Shaping a nanobody against the autoproteolytic subunit of DNA polymerase V

A surface that mixes charged and nonpolar groups poses two problems at once. A binder must cover the nonpolar side chains closely, yet supply partners for any charges it shields from water. The target here, the autoproteolytic subunit of the bacterial error-prone translesion DNA polymerase V, presented such a surface to a 116-residue nanobody.

Target sequence: MKIYKSTHTTKISIPLFMSRVKAGFPSPAEEYIEAKLDLNSYLIQHPSSTYMVRIEGDSMIGAGIYSGDLAVVDRSLQPKNQDIVIAVVDQEITIKRLVKTKKGITLCAENPNFEPISFTNEQELTIWGVVVHTVRSMKR

Starting nanobody: QVQLQESGGGLVQAGGSLRLSCAASGNVSEIFEMGWYRQAPGKEREFVAGIDREGPFYADSVKGRFTISRDNAKNTVYLQMNSLKPEDTAVYYCAAFFLSTLRWYWGQGTQVTVSS

The predicted pose of the binder on its target:
Amino acid sequence: MKIYKSTHTTKISIPLFMSRVKAGFPSPAEEYIEAKLDLNSYLIQHPSSTYMVRIEGDSMIGAGIYSGDLAVVDRSLQPKNQDIVIAVVDQEITIKRLVKTKKGITLCAENPNFEPISFTNEQELTIWGVVVHTVRSMKR
Amino acid sequence: QVQLQESGGGLVQAGGSLRLSCAASGNVSEIFEMGWYRQAPGKEREFVAGIDREGPFYADSVKGRFTISRDNAKNTVYLQMNSLKPEDTAVYYCAAFFLSTLRWYWGQGTQVTVSS
């Protein structure tokens, strides 16, 4: 994985459609533009604690996260049960779903070909940050 | 390779303050970020505060109460902890992160106990 620090915010406001696009109905574009969206402000709530991570591998494809995707990671957030996190396990960085129970913590892949990581001993787990968005380039 | 030494932990009443220090030695010029993590019994080690070239950043749970700062001449990072609550009780670990190798180096930890 490659990690990038968010270092600058430039405001670029782009129209947001407020209604679903439906097949079979004519819809003039002006009727659907109800707001403007700055993508940096949408993706990055806490610029000083937000990083971008280039995803490698297929462990999260069941969550719609594919190799080559860009993950937006906020390090200021308290991790909650079922969050997708960037974690460090035995000094190795990974992306997983965090499962917290009364019995302990498990890091789960969203791919049946990958085994969960259960913490059964004094194994060091660090939650580095919470994944809040992903961005995928749709190559033509 | 870096060595990290924490100091300044102890017992304090709720609402009180403590200041933690972390001195770094060894290959300090390649450190990307220094920071603080904490671990309460039976919980995972969680992020508290960090500082890099662009300045400090904080976990939501400590914003407005804790301040991280750095003295580059001494290779030392400080955590000023104000308005302490019993839920801040934990072992506090200094951490150094090397971006080029994706490696973390840790201190031995210092106990902070906040009594009600």

Residues are numbered sequentially along each chain, not by an antibody convention, and CDR1 to CDR3 are the nanobody's variable loops. Every replacement was made in the best nanobody so far, called the baseline. The structures and binding effects described here, however plausible, were computed rather than measured.

1. The first variant combined E54G in CDR2 with L99F in CDR3. E54 had rested against target T7, and L99 against target I3. With both replacements in place, predicted binding was far weaker than for the starting design. No reliable binding arrangement emerged, so the cost of a more flexible CDR2 could not be separated from that of a bulkier CDR3.

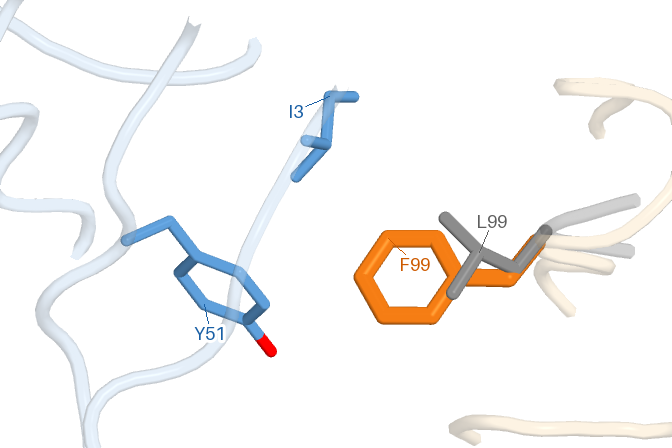
L99F is shown near target I3 and Y51, with the old side chain in gray, the new one in orange and target residues in blue. Throughout, dashed lines are the polar contacts of just the one model drawn; a bond that most other predictions lack is treated as absent in the text.

2. D52L and Y58I both altered CDR2, where D52 formed a salt bridge with target K5 and Y58 grazed target S76. Once they were made, the nanobody was expected to grip far more loosely than the baseline. The complex could not be modelled with confidence. Leucine cannot pair with a lysine's charge, which suggested one cause, although Y58I may have contributed.

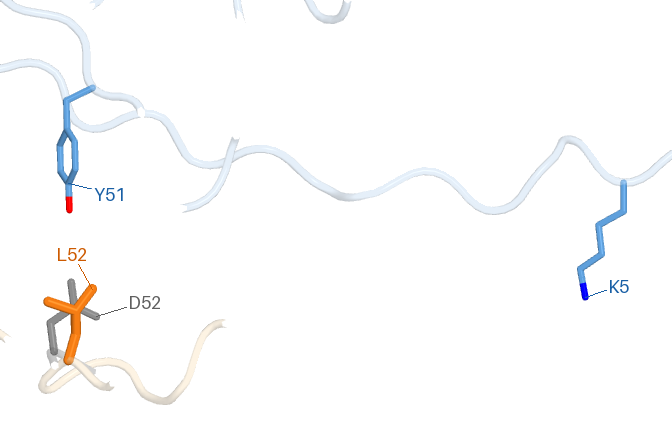
D52L is shown beside target K5 and Y51.

3. G55S and Y58G in CDR2 were combined with L102P in CDR3. G55 had no steady contact, Y58 brushed target S76, and L102 lay against target I3. The prediction was for better binding, and all three entered the baseline. S55 hydrogen-bonded to target K5, G58 still brushed S76, and P102 met target Q91, E92 and I93. Elsewhere, binder F32 gained contact with target Y51, while hydrogen bonds to target Y51 and R75 were lost. The new bond or a loop stiffened by proline may have helped, but no replacement was tested alone.

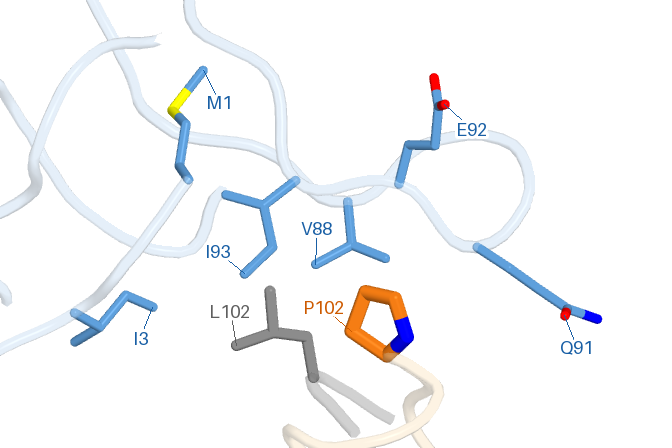
L102P is shown among target I3, Q91, E92 and I93.

4. E30S changed a CDR1 residue with no steady contact, while F57Y added a hydroxyl to a CDR2 ring lying against target S48, S49 and R75. Engineered into the baseline, the pair tightened predicted binding and was carried forward. The nanobody shifted on the target, and Y57 hydrogen-bonded to target Y51 and R75. Binder E33 and Y37 also regained their bonds to those two residues, while S30 found no lasting partner. The added bonds offered a tempting explanation, but this comparison could not divide the credit.

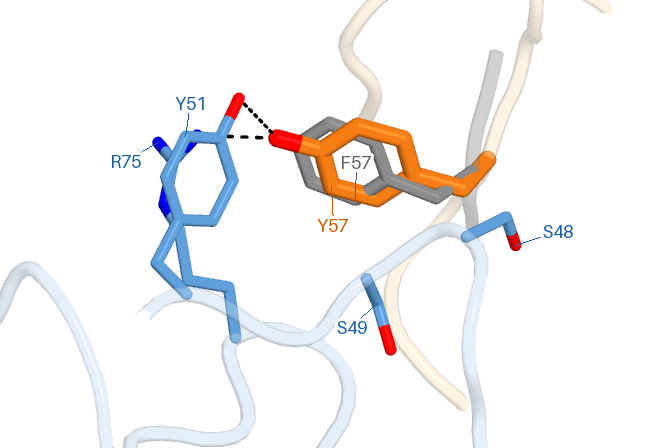
F57Y is shown with target S48, S49, Y51 and R75.

5. L99Y and P102F put aromatic rings at two CDR3 positions that now both touched target I3. According to the model, they likely diminished binding greatly, and the baseline stood. No dependable complex was obtained. The rings may have crowded the space around I3, or the loop may have needed its proline.

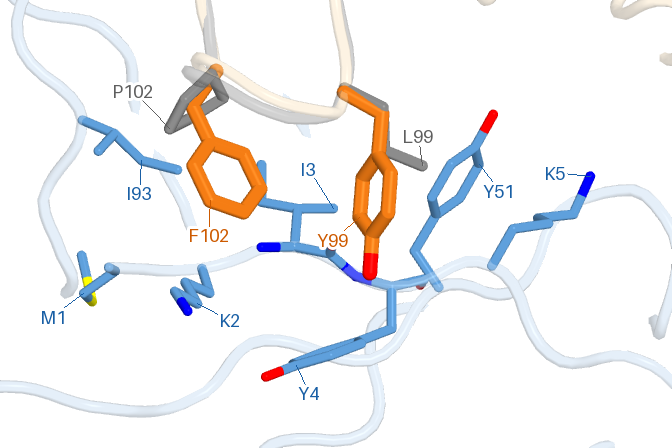
P102F and L99Y are overlaid on the baseline complex near target M1, I3, K5 and Y51.

6. Y57E was paired with L99I. Y57 had contacted target S48 and S49 and bonded to target Y51 and R75, while L99 touched target I3. With these replacements in place, computed binding was much weaker than for the baseline, and the nanobody had no well-defined placement. Glutamate might have been expected to suit the nearby arginine, but it lacks a ring's broad packing surface. The different branching of isoleucine could also have mattered.

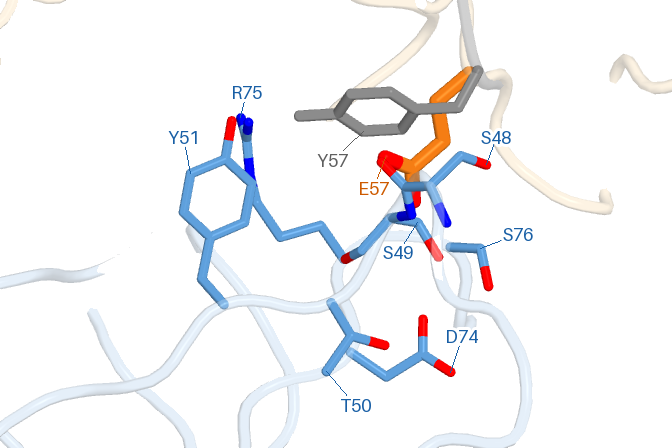
Y57E is overlaid on the baseline complex beside target S48, S49, Y51 and R75.

7. Y57N, A59N and L99R replaced, respectively, the ring beside target Y51 and R75, a CDR2 alanine grazing target S76, and the leucine on target I3. Once all three were made, the predicted grip was far looser than the baseline's. The new contacts could not be trusted, but exchanging two packing side chains for strongly polar ones plausibly removed useful nonpolar surface.

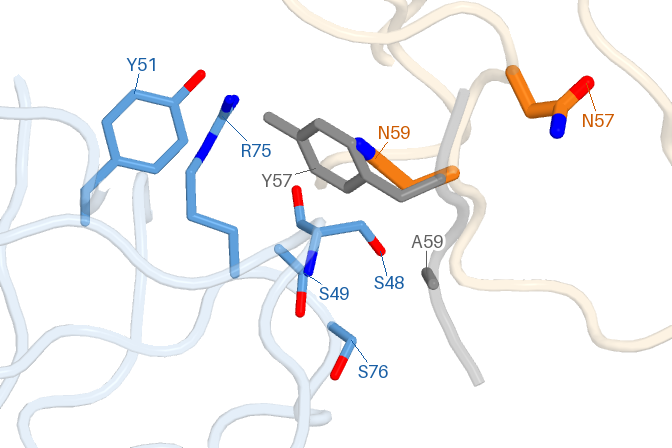
Y57N and A59N are overlaid on the baseline complex near target Y51, R75 and S76.

8. S55N alone changed a serine that by now only skimmed target S48. The prediction was essentially no difference, so serine stayed. N55 made no steady contact, suggesting that this peripheral position could accept either small polar side chain.

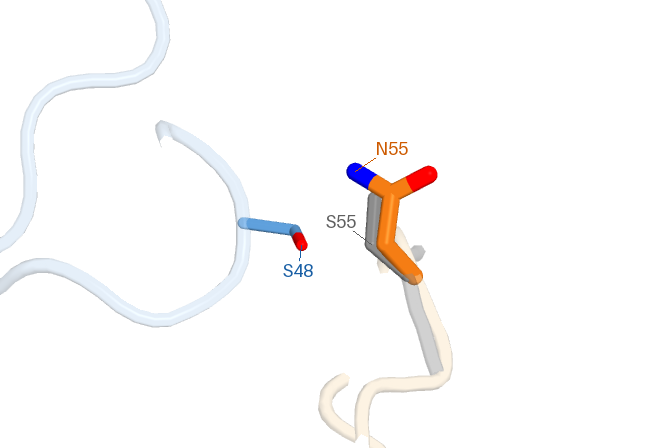
S55N is shown near target S48.

9. A59L enlarged the alanine that lightly touched target S76. Engineered into the baseline, this single replacement sharply loosened predicted binding and left no credible docked structure. Leucine may have been too large for the space or may have disturbed its own loop. A residue that made little contact was thus not necessarily free to change.

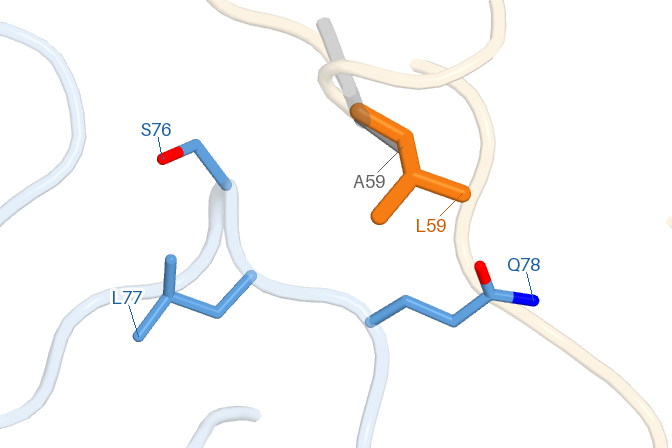
A59L is shown beside target S76, L77 and Q78.

10. G58M added a side chain where glycine brushed target S76, and F97W enlarged a CDR3 ring lying against target I3 and W128. By the model's account, the pair likely weakened binding severely. No convincing arrangement was found. Both replacements added bulk, so crowding at either site was possible.

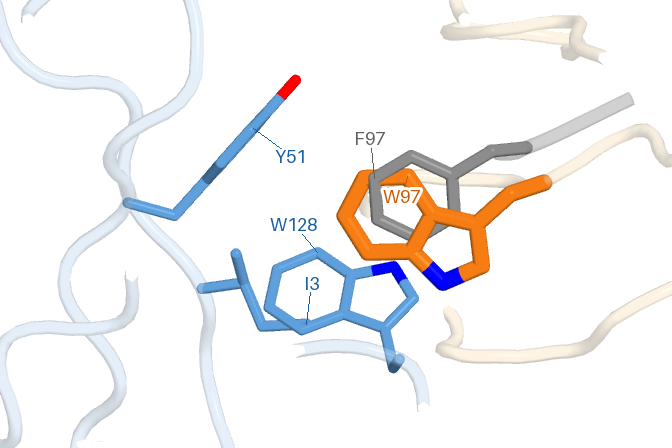
F97W is shown with target I3, Y51 and W128.

11. Y57E and A59V were joined by W104G in CDR3. Y57 had lain by target S48, S49, Y51 and R75, A59 had grazed target S76, and W104 had covered target I3, V88 and W128. With all three in place, modelled binding fell far below the baseline's, and the geometry was uncertain. Removing two large rings probably sacrificed considerable packing, though their separate costs were unknown.

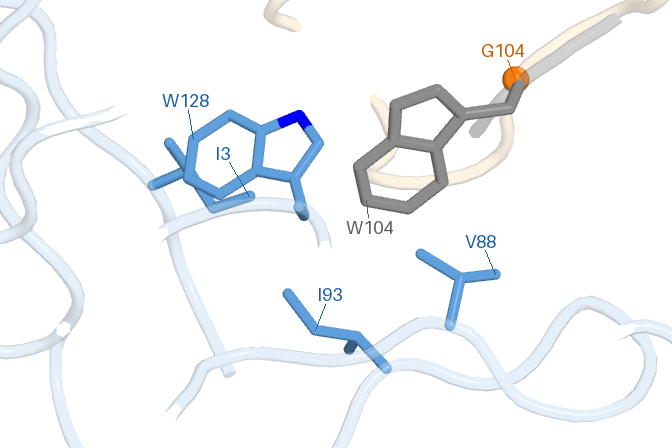
W104G is overlaid on the baseline complex among target I3, V88, I93 and W128.

12. P102F was next made alone, replacing the proline against target I3. Once it was made, the nanobody was expected to hold the target far more loosely than the baseline did. No reliable contacts could be assigned. This replacement was therefore harmful even without the L99Y of variant 5, perhaps because the loop needed a compact or rigid residue here.

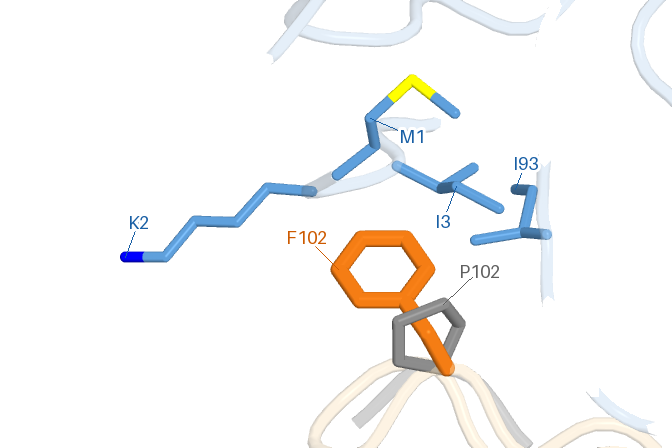
P102F is overlaid on the baseline complex near target M1, K2, I3 and I93.

13. Y57F removed the hydroxyl from the tyrosine that hydrogen-bonded to target Y51 and R75. The computed verdict was better binding, and phenylalanine returned to the baseline. F57 nestled against target S48, S49, Y51 and R75 without those bonds, which perhaps had not repaid the cost of stripping water from the hydroxyl. The new baseline differed from variant 3 only by E30S, so that replacement evidently supplied the gain in variant 4. Direct contacts did not explain its benefit.

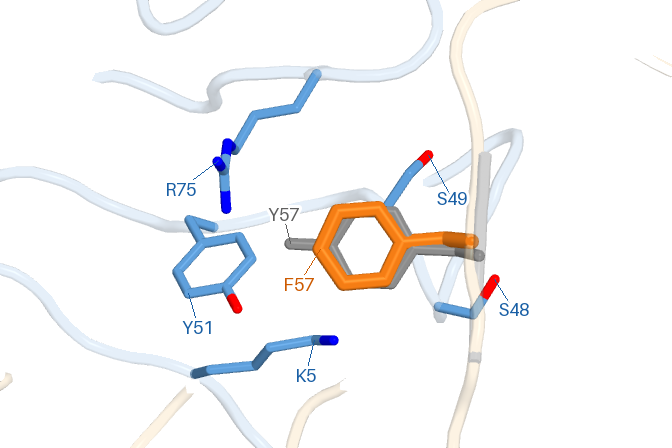
Y57F is shown with target S48, S49, Y51 and R75.

14. D52Y replaced the aspartate paired with target K5, and R103Q replaced a CDR3 arginine in slight contact with target Q91. Introduced into the baseline, they greatly loosened predicted binding, and no trustworthy complex resulted. As in variant 2, loss of the salt bridge was a reasonable explanation, but a second replacement again prevented a firm assignment.

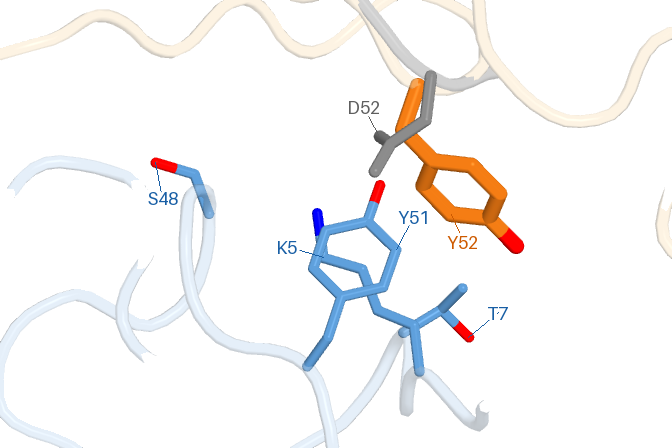
D52Y is overlaid on the baseline complex beside target K5, T7, S48 and Y51.

15. F32I in CDR1 accompanied R53S and A59V in CDR2. F32 had leaned on target K5 and Y51, R53 had no steady partner, and A59 skimmed target S76. From what the model indicated, the combination likely diminished binding by a wide margin. Neither I32 nor S53 held a contact, V59 pressed against S76, and binder F57 lost touch with target Y51. Reduced aromatic packing around Y51 was a likely cause, although added bulk at position 59 was also suspect after variant 9.

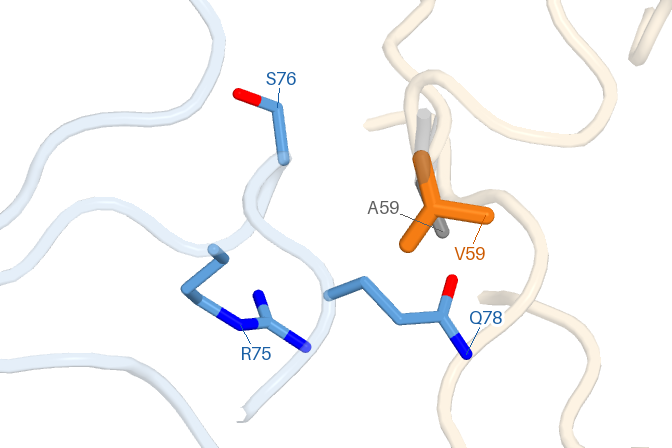
A59V is shown near target R75, S76 and Q78.

16. G58L, L99I and W104F changed the glycine grazing target S76, the leucine on target I3, and the tryptophan now spanning target I3, V88, I93 and W128. With these in place, predicted binding was far weaker than for the baseline. L58 and I99 kept their predecessors' contacts, but F104 reached only V88 and W128. Binder E44, R45 and F57 also lost contacts with target I127, T126 and Y51, respectively. The smaller ring probably covered the nonpolar patch less well, though the other replacements may have shared the blame.

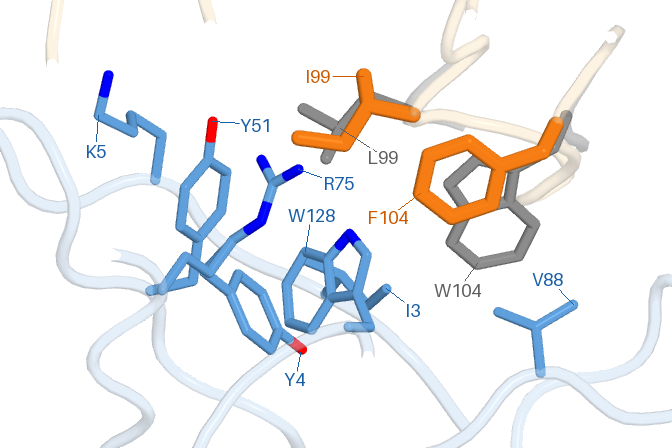
W104F and L99I are shown among target I3, Y51, V88 and W128.

The best design was variant 13, which carried E30S, G55S, Y58G and L102P. It was predicted to bind far better than the starting nanobody, with moderate confidence in the modelled interface.

Final nanobody: QVQLQESGGGLVQAGGSLRLSCAASGNVSSIFEMGWYRQAPGKEREFVAGIDRESPFGADSVKGRFTISRDNAKNTVYLQMNSLKPEDTAVYYCAAFFLSTPRWYWGQGTQVTVSS

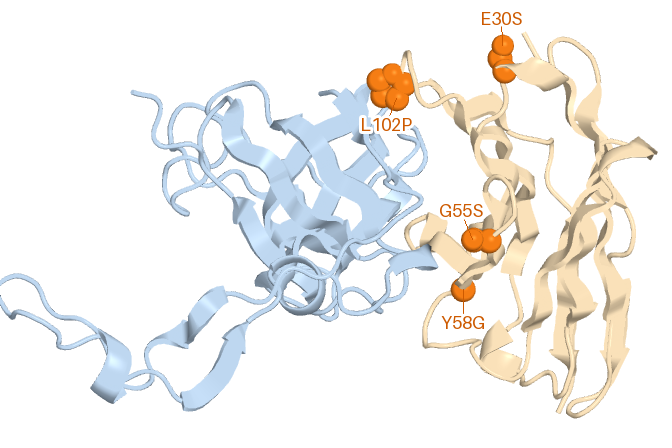
The whole final complex is shown with the target in pale blue, the nanobody in pale orange and the side chains that differ from the start as orange spheres.

Overall, the predictions favored a binder that covered the target's nonpolar patch with CDR3. A large W104 spanned target I3, V88, I93 and W128, while binder F97, L99 and a compact P102 gathered around I3. Binder F32 and F57 supplied rings against target Y51, with phenylalanine preferred to tyrosine at 57. Acidic side chains answered the target's positive charges, D52 pairing with target K5 and E33 with target R75.

The nanobody framework also carried part of the interface, although these positions were never varied. Y37 and F47 met target R75, E44 and W106 lay along the target strand from L125 to I127, R45 made backbone hydrogen bonds to that strand, and D60 made one to target S76.

At the margins, the predictions favored serine over glutamate at binder position 30, a small polar residue at 55, glycine at 58 and alanine at 59. The clearest things to avoid were leucine at 59 and phenylalanine at 102, each tested alone. Variants that lost the charge at 52, the leucine at 99, the tryptophan at 104 or the ring at 32 or 57 were also predicted to bind much worse, though always alongside other replacements.